The target is an immunity MXAN-0049 domain-containing protein from an unclassified Mesorhizobium, possibly just one domain of it: MPADLMMHNSFFVSGKFREVVEKLEPGLHQFVPVELLWKDGSHAASYFWFYPCNRIDGMDREQTTHEFREKSGLWMNRPGGSYVVNLQRVGGRNVWIDPRMSGFDLPFVSETFKLAMSEAVSEASANTRWRRHSARPHSTHLGHLRQPAD

The starting design is a 73-residue minibinder: SLSPKERKELLQMLKQVEENLKRKEKETREFAKILVAASSGSQSSRIEAFAEFILQFNALDANEKKRRIQDEL

The two are predicted to dock like this:
Amino acid sequence: MPADLMMHNSFFVSGKFREVVEKLEPGLHQFVPVELLWKDGSHAASYFWFYPCNRIDGMDREQTTHEFREKSGLWMNRPGGSYVVNLQRVGGRNVWIDPRMSGFDLPFVSETFKLAMSEAVSEASANTRWRRHSARPHSTHLGHLRQPAD
Amino acid sequence: SLSPKERKELLQMLKQVEENLKRKEKETREFAKILVAASSGSQSSRIEAFAEFILQFNALDANEKKRRIQDEL
């Protein structure tokens, strides 16, 4: 079952963002087109609701300094802690939801996705109408995950 | 078998899951209303159906996390 096709709602993205995701992970995610119109019915902007569909238990149990509670199988955030991605668990995916997170969090992203997303956000910022309809892209907050040392 | 400290921590996790669900529901409903108001009638029904589907999945995900925490309690 494509369980969890629908996630938390708030990913309102440009067509360029969709192109990046589809290039990196074709056919894995859901995009619902949204056309914004002026009052007179003329086209104002084209966007998508984005639902990421990968589910990965992706945090390293030993290197992450937040608490993993074994009985529930959920992470508990600690002040000053950090999450460390286990690259073997992630397996080359670029955007995913971690079902072990106890709080509501944005999807996690790879460095490859972060760089491609930064380029797409720069291009999207030329369209000021999008910024008025969305507070900000939530994915940029996840680009700061600490990676294991190479 | 839980210490008072451990029980307090689990109750705080449960509260966090519940608060996050409420925030996600509010954000989803508010954003869907904005998009419906800005969109054509055919888009309106698609936006509402997609938003309702998101709300159903958010509730299922949160309920499973709540069940796991409650099982520890």
């Amino acid at each position: 079952m494509p369980a969890d096709l629908m996630m938390h709602n708030s990913f309102f993205v440009s067509g360029k963002f969709r192109e990046v995701v589809e290039k990196l992970e074709p056919g894995l995610h859901q995009f619902v087109p949204v056309e914004l119109l002026w009052k007179d019915g003329s086209h104002a902007a084209s966007y998508f609701w984005f639902y990421p569909c990968n589910r990965i238990d992706g945090m390293d149990r030993e290197q992450t300094t937040h608490e993993f509670r074994e009985k529930s199988g959920l992470w508990m955030n600690r002040p000053g802690g950090s999450y460390v991605v286990n690259l073997q668990r992630v397996g080359g995916r670029n955007v995913w939801i971690d079902p072990r997170m106890s709080g509501f969090d944005l999807p996690f992203v790879s460095e490859t996705f972060k760089l491609a997303m930064s380029e797409a956000v720069s291009e999207a910022s030329a369209n000021t109408r999008w910024r008025r309809h969305s507070a900000r892209p939530h994915s940029t907050h996840l680009g700061h995950l600490r990676q294991p040392a190479d | 078998s839980l210490s008072p400290k451990e029980r307090k921590e689990l109750l705080q996790m449960l509260k966090q899951v519940e608060e996050n669900l409420k925030r996600k529901e509010k954000e989803t409903r508010e954003f869907a209303k904005i998009l419906v108001a800005a969109s054509s009638g055919s888009q309106s029904s698609r936006i509402e159906a997609f938003a309702e589907f998101i709300l159903q999945f958010n509730a299922l995900d949160a309920n499973e996390k709540k069940r796991r925490i409650q099982d520890e309690l």

The binder's two helices span two patches. At one, binder F31, L35, I47, F50 and I54 cover a hydrophobic surface of target strands carrying F12, V32, V34, W49 and Y51. At the other, the binder's ends meet target L74, M76 and polar neighbors such as R69 and S72.

All structures and binding effects here are computed predictions, not laboratory measurements. Each candidate is built from and compared with the reference, the best design so far.

Does V17Y+R46S reduce the binder's affinity for the target? Yes, predicted affinity falls sharply. Binder V17 rests against target S102, while R46 only grazes target V32 and P33. Tyrosine may crowd the S102 loop, but the candidate has no reliable pose to check this against.

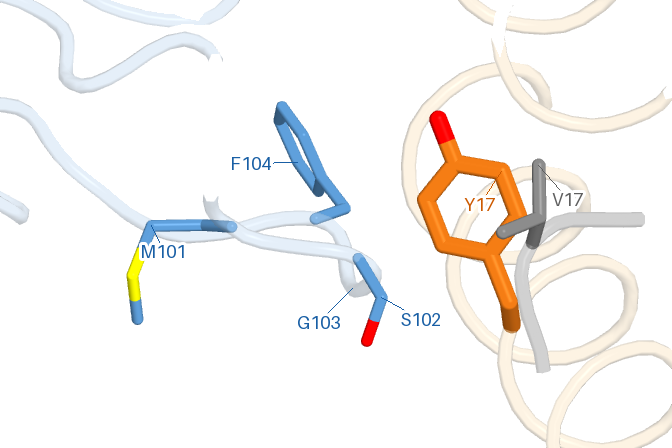
V17Y overlaid on the reference pose, with the old side chain gray, the new one orange and target residues M101 to F104 blue. Throughout, dashed lines are the polar contacts of just the one model drawn; a bond that most other predictions lack is treated as absent in the text.

Does the F50Y+F57N variant lose affinity? Yes, much of its predicted affinity is lost, and its placement becomes uncertain. Binder F50 nestles among target Q30, V32, W49 and Y51, whereas F57 just brushes that tyrosine. Burying a new hydroxyl at position 50 could be costly, though either substitution may be responsible.

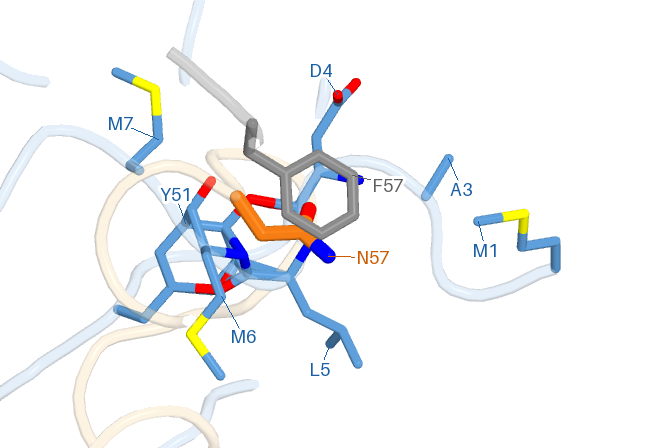
F57N overlaid on the reference pose, with target D4, M7 and Y51.

Does T28H+L35F improve recognition of the target? No, modelled recognition is far worse, with no dependable binding mode. Binder L35 fits against target F12, V34 and W49, and T28 lies at the edge of that tryptophan. Two new rings may be more than this space can take.

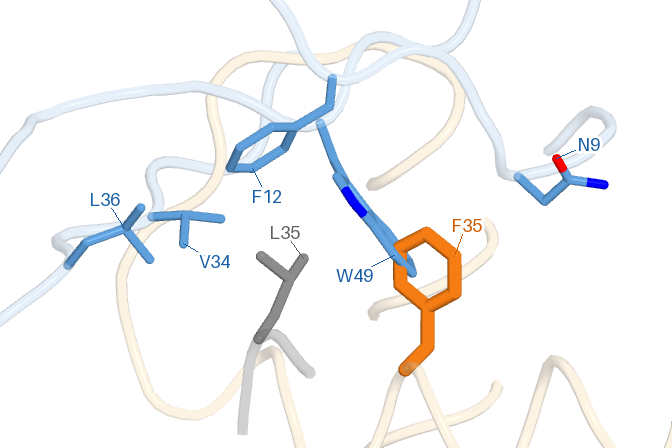
L35F laid onto the reference pose beside target F12, V34 and W49.

With E9M+L10F, would the binder hold the target more firmly? No, it is predicted to hold far less firmly. Binder E9 touches target M76 and forms a salt bridge with target R78, despite lying near the like-charged E67. Binder L10 leans on target R69. Methionine removes both repulsion and salt bridge, and no convincing new arrangement emerges.

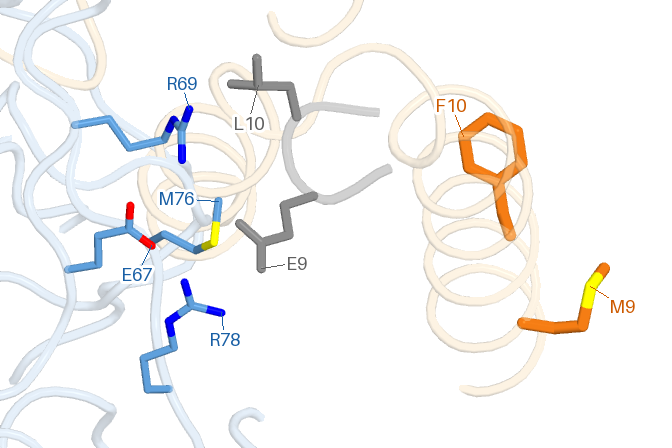
E9M+L10F laid onto the reference pose, with target E67, R69, M76 and R78.

Does A32F+Q43H raise, lower or preserve binding? It greatly lowers predicted binding. Binder A32 skims target W49, and Q43 skims target P33, V34 and E35. Light contact need not mean spare room, so phenylalanine may not fit, but the new pose is too uncertain to tell.

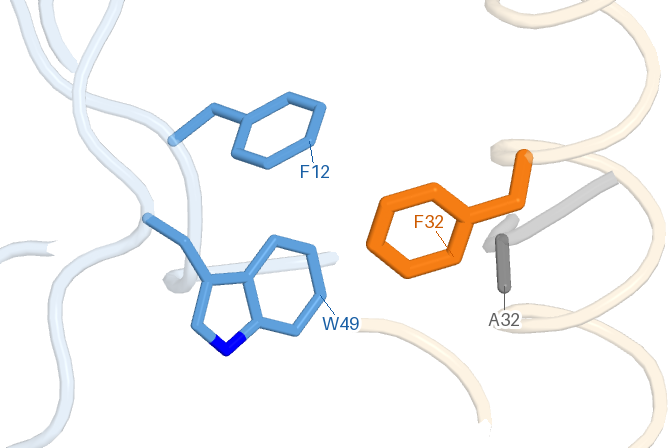
A32F with target F12 and W49.

Does V17E+E72P reduce affinity? Yes, computed affinity drops steeply, leaving no trustworthy pose. In the reference, binder E72 makes a salt bridge to target R69 and a hydrogen bond to target S72. Proline's side chain can make neither and tends to disrupt helices, while V17E puts a charge where valine meets target S102.

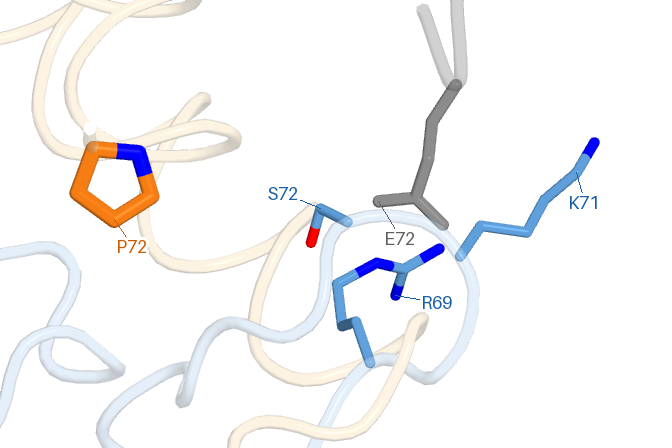
E72P superimposed on the reference pose near target R69, K71 and S72.

Does the E9A+E72S variant lose affinity? Yes, the predicted loss is large. This candidate, which cannot be placed reliably, removes the binder glutamates that pair with target R78 and R69. The basic patch plausibly needs an acidic partner, although the two losses cannot be separated.

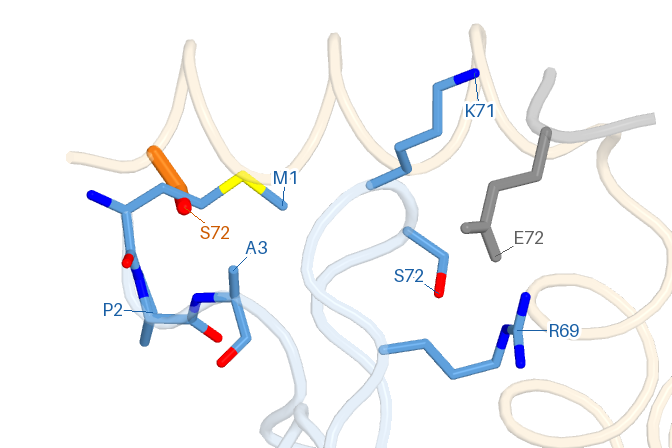
E72S superimposed on the reference pose, with target R69, K71 and S72.

Does V17I+E72L improve recognition? No, predicted recognition worsens greatly, and the binding mode is unresolved. Isoleucine adds only one carbon beside target S102, while leucine gives up binder E72's polar bonds to target R69 and S72. That makes E72L the likelier cause, without isolating it.

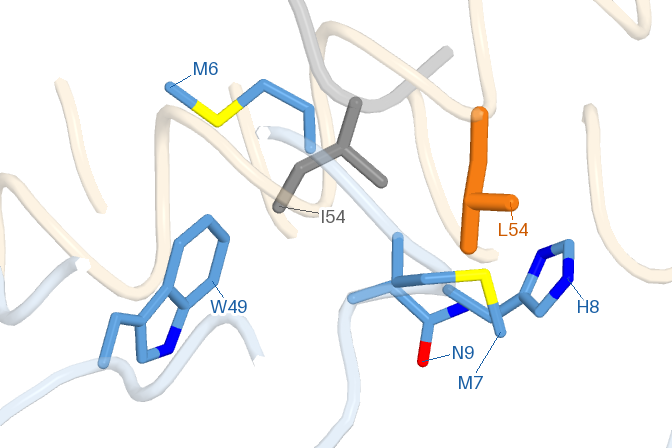
V17I+E72L overlaid on the reference pose, with target R69, S72 and S102.

Would N20Q+I54L give the binder a firmer hold? No, the expected hold is much weaker, with no clear pose. Binder N20 contacts target G103, and I54 contacts target W49. Both substitutions look conservative, but leucine branches at a different carbon from isoleucine and may fit the tryptophan less well.

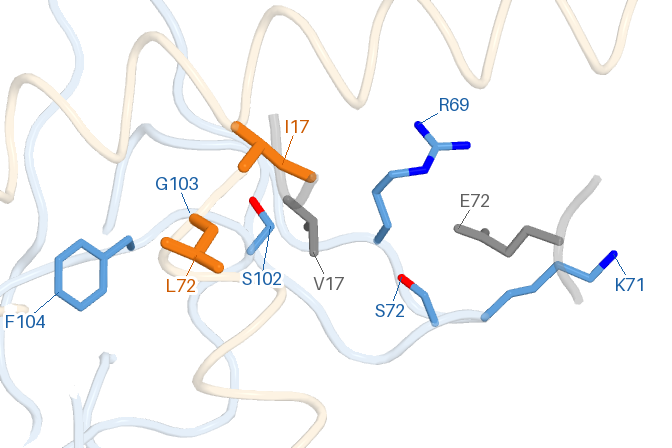
I54L overlaid on the reference pose near target M7, N9 and W49.

Does N20Q+F31K raise, lower or preserve binding? It raises predicted binding. Binder position 20 moves from target G103 to F104. Position 31 trades target F12 for M7 while keeping W49, against which lysine's long, positively tipped chain can plausibly lie.

The pose also shifts. Binder A32 settles onto target W49, and Q43 reaches target V34 and hydrogen-bonds to the backbone of target E35, while binder V17 leaves target S102. Neither substitution can take sole credit, and both carry forward into the new reference.

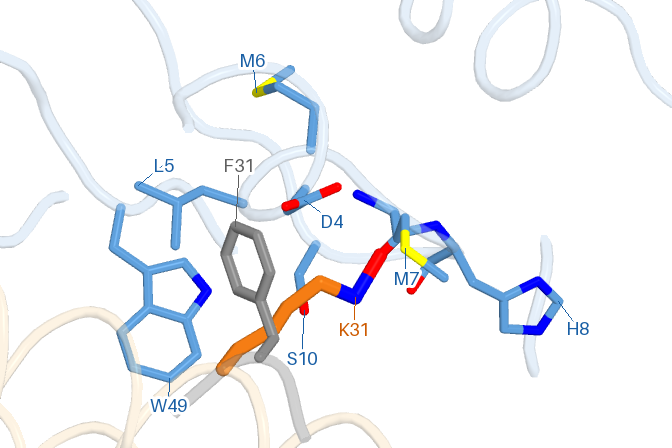
F31K with target M7, H8, S10 and W49.

Does I54L+R68K reduce affinity? Yes, modelled affinity decreases sharply, and the pose becomes unreliable. Binder I54 now touches both target W49 and Y51, and R68 hydrogen-bonds to the backbone of target S72. Lysine may miss that bond while staying positive near target R100. A second setback involving I54L also suggests that shape matters there.

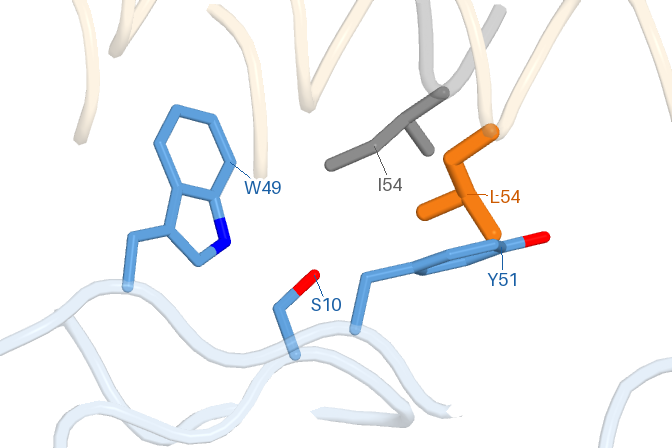
I54L laid onto the reference pose, with target S10, W49 and Y51.

Does the F50W+E72L variant lose affinity? Yes, it is predicted to lose a great deal. Tryptophan may overfill binder F50's seat among target Q30, V32, W49 and Y51, and leucine again removes the salt bridge to target R69. No credible pose distinguishes these explanations.

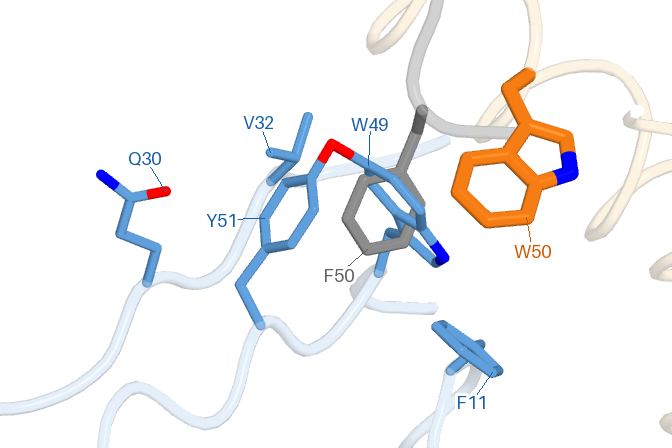
F50W among target Q30, V32, W49 and Y51.

Does L21N+F57Q improve recognition? Yes, predicted recognition improves greatly. Binder F57 lies against target Y51 and R55 in the reference, and glutamine keeps only Y51. A polar side chain may suit this partly charged rim better. Binder position 21 has no consistent target contact before or after.

Elsewhere, binder Q20 moves from target F104 to a hydrogen bond with the G103 backbone, while binder K24 and Q43 lose contact with target F104 and V34, respectively. These changes do not fully explain so large a gain. Both substitutions join the reference.

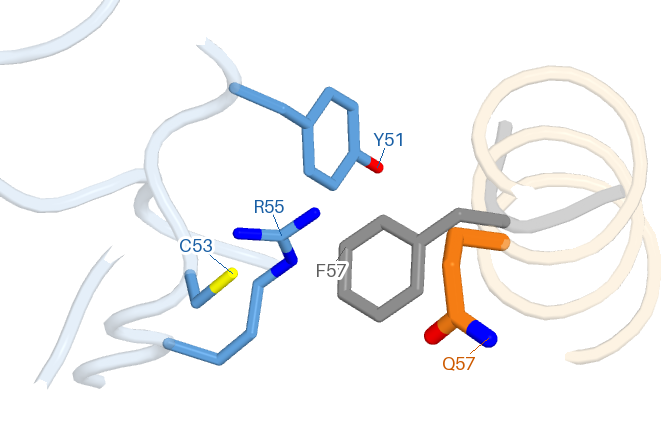
F57Q with target Y51, C53 and R55.

With K31R+A38S, would the binder hold on more firmly? No, the predicted hold is about the same, so the reference stays. Binder K31 now touches target F12 and W49 and hydrogen-bonds to target S10. Arginine keeps the aromatic contacts but not the hydrogen bonds. Binder position 38 bonds to target L37 backbone to backbone, which serine does just as alanine does.

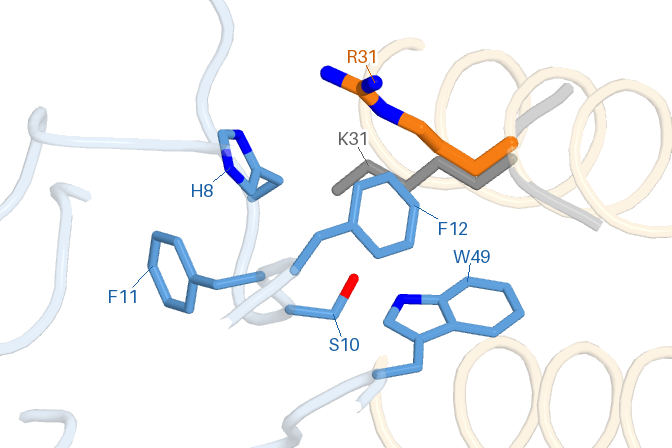
K31R with target S10, F12 and W49.

Does R23L+T28V raise, lower or preserve binding? It roughly preserves computed binding and is not kept. Neither residue at binder position 23 engages the target consistently. At position 28, valine resembles threonine in shape and still meets target W49, suggesting the hydroxyl is dispensable. Binder K24 loses its contact with target H8.

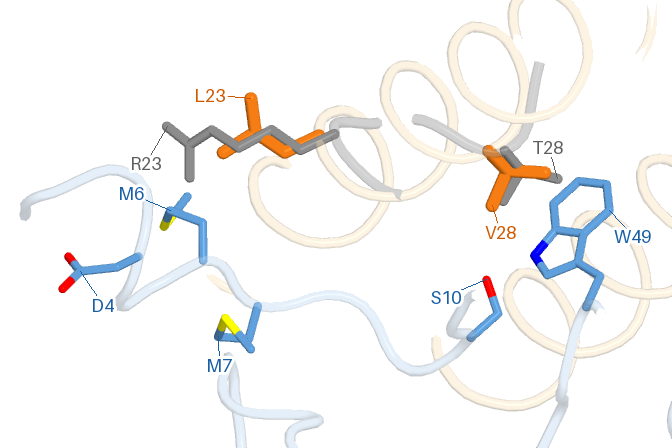
R23L+T28V with target D4, M7, S10 and W49.

Does L35K+A51G reduce affinity? Yes, predicted affinity falls a long way. Binder L35's contacts with target F12, V34 and W49 give way to a lysine that hardly reaches target E35. Glycine, a poor helix former, loses most of binder A51's contact with target W49.

Binder I34 picks up target F12, but hydrogen bonds to the target backbone at E35 and L37 disappear. Poorer coverage of the hydrophobic patch probably loosens its surroundings too.

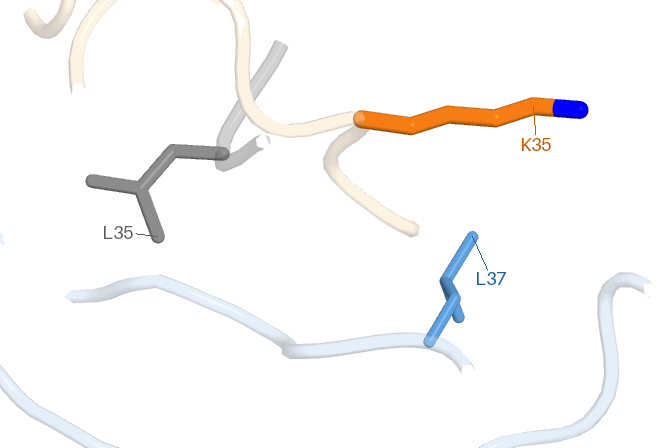
L35K near target L37, with the old binder laid onto the new pose.

Does the E9W+Q16Y variant lose affinity? No, predicted affinity is about level, and the reference stands. Binder W9 keeps target M76, adds target R69 and W75, and removes the repulsion with target E67. Binder Y16 settles on target G103, which Q16 only grazes, but binder Q20 loses its hydrogen bond there. Gains and losses may cancel.

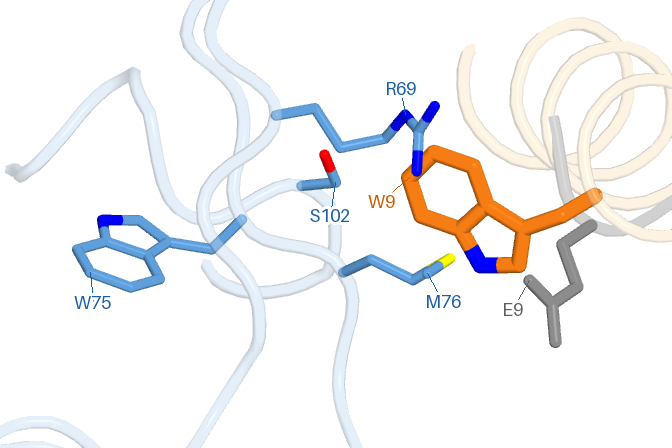
E9W with target R69, W75 and M76.

Does D61L+K65Q improve recognition? No, modelled recognition is essentially unchanged, and neither substitution is kept. Binder position 61 exchanges a salt bridge with target R55 for packing against target P99. Position 65 keeps target L74 while its hydrogen bond moves from the backbone of target M101 to that of P99. This looks like an even trade.

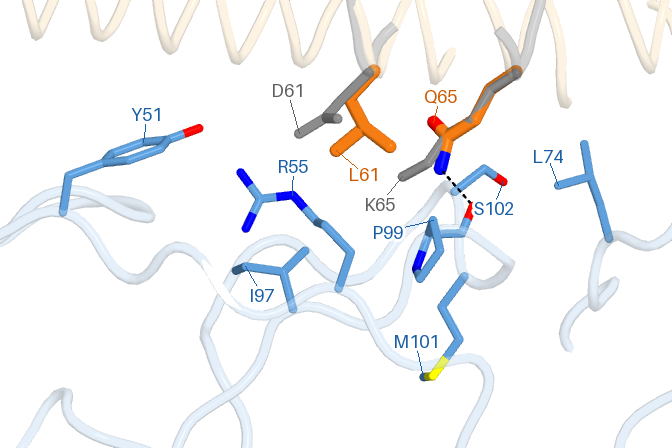
D61L+K65Q with target R55, L74, P99 and M101.

The best design overall carries N20Q+L21N+F31K+F57Q and, with a confidently modelled interface, is predicted to bind far better than the start: SLSPKERKELLQMLKQVEEQNKRKEKETREKAKILVAASSGSQSSRIEAFAEFILQQNALDANEKKRRIQDEL

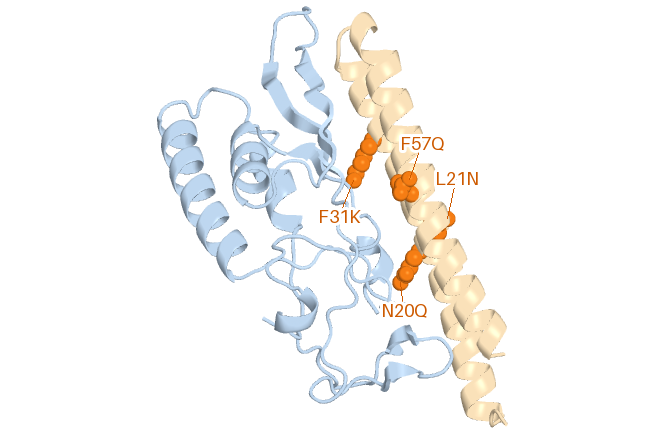
The final complex, with the target pale blue, the binder pale orange and the side chains that differ from the start as orange spheres.

The predictions favor a closely fitted hydrophobic center on target F12, V34, W49 and Y51, supplied by binder L35, I47, F50 and I54, with small A32 and A51 alongside. Around it they favor long polar side chains: binder K31 (or arginine) across target F12 and W49, Q57 on target Y51, and Q20 at the backbone of target G103. At the other patch, binder M13 and I69 cover target L74, and acidic E72 pairs with target R69 and S72. Binder positions 16, 23, 28, 38, 61 and 65 tolerate the alternatives tried.

Because substitutions come in pairs, the cautions are inferences. The predictions argue against adding bulk at binder positions 32, 35 and 50, putting a charge at 35, swapping I54 for leucine, or replacing V17 or E72. They favor keeping the center's shape intact and placing polar side chains around its rim.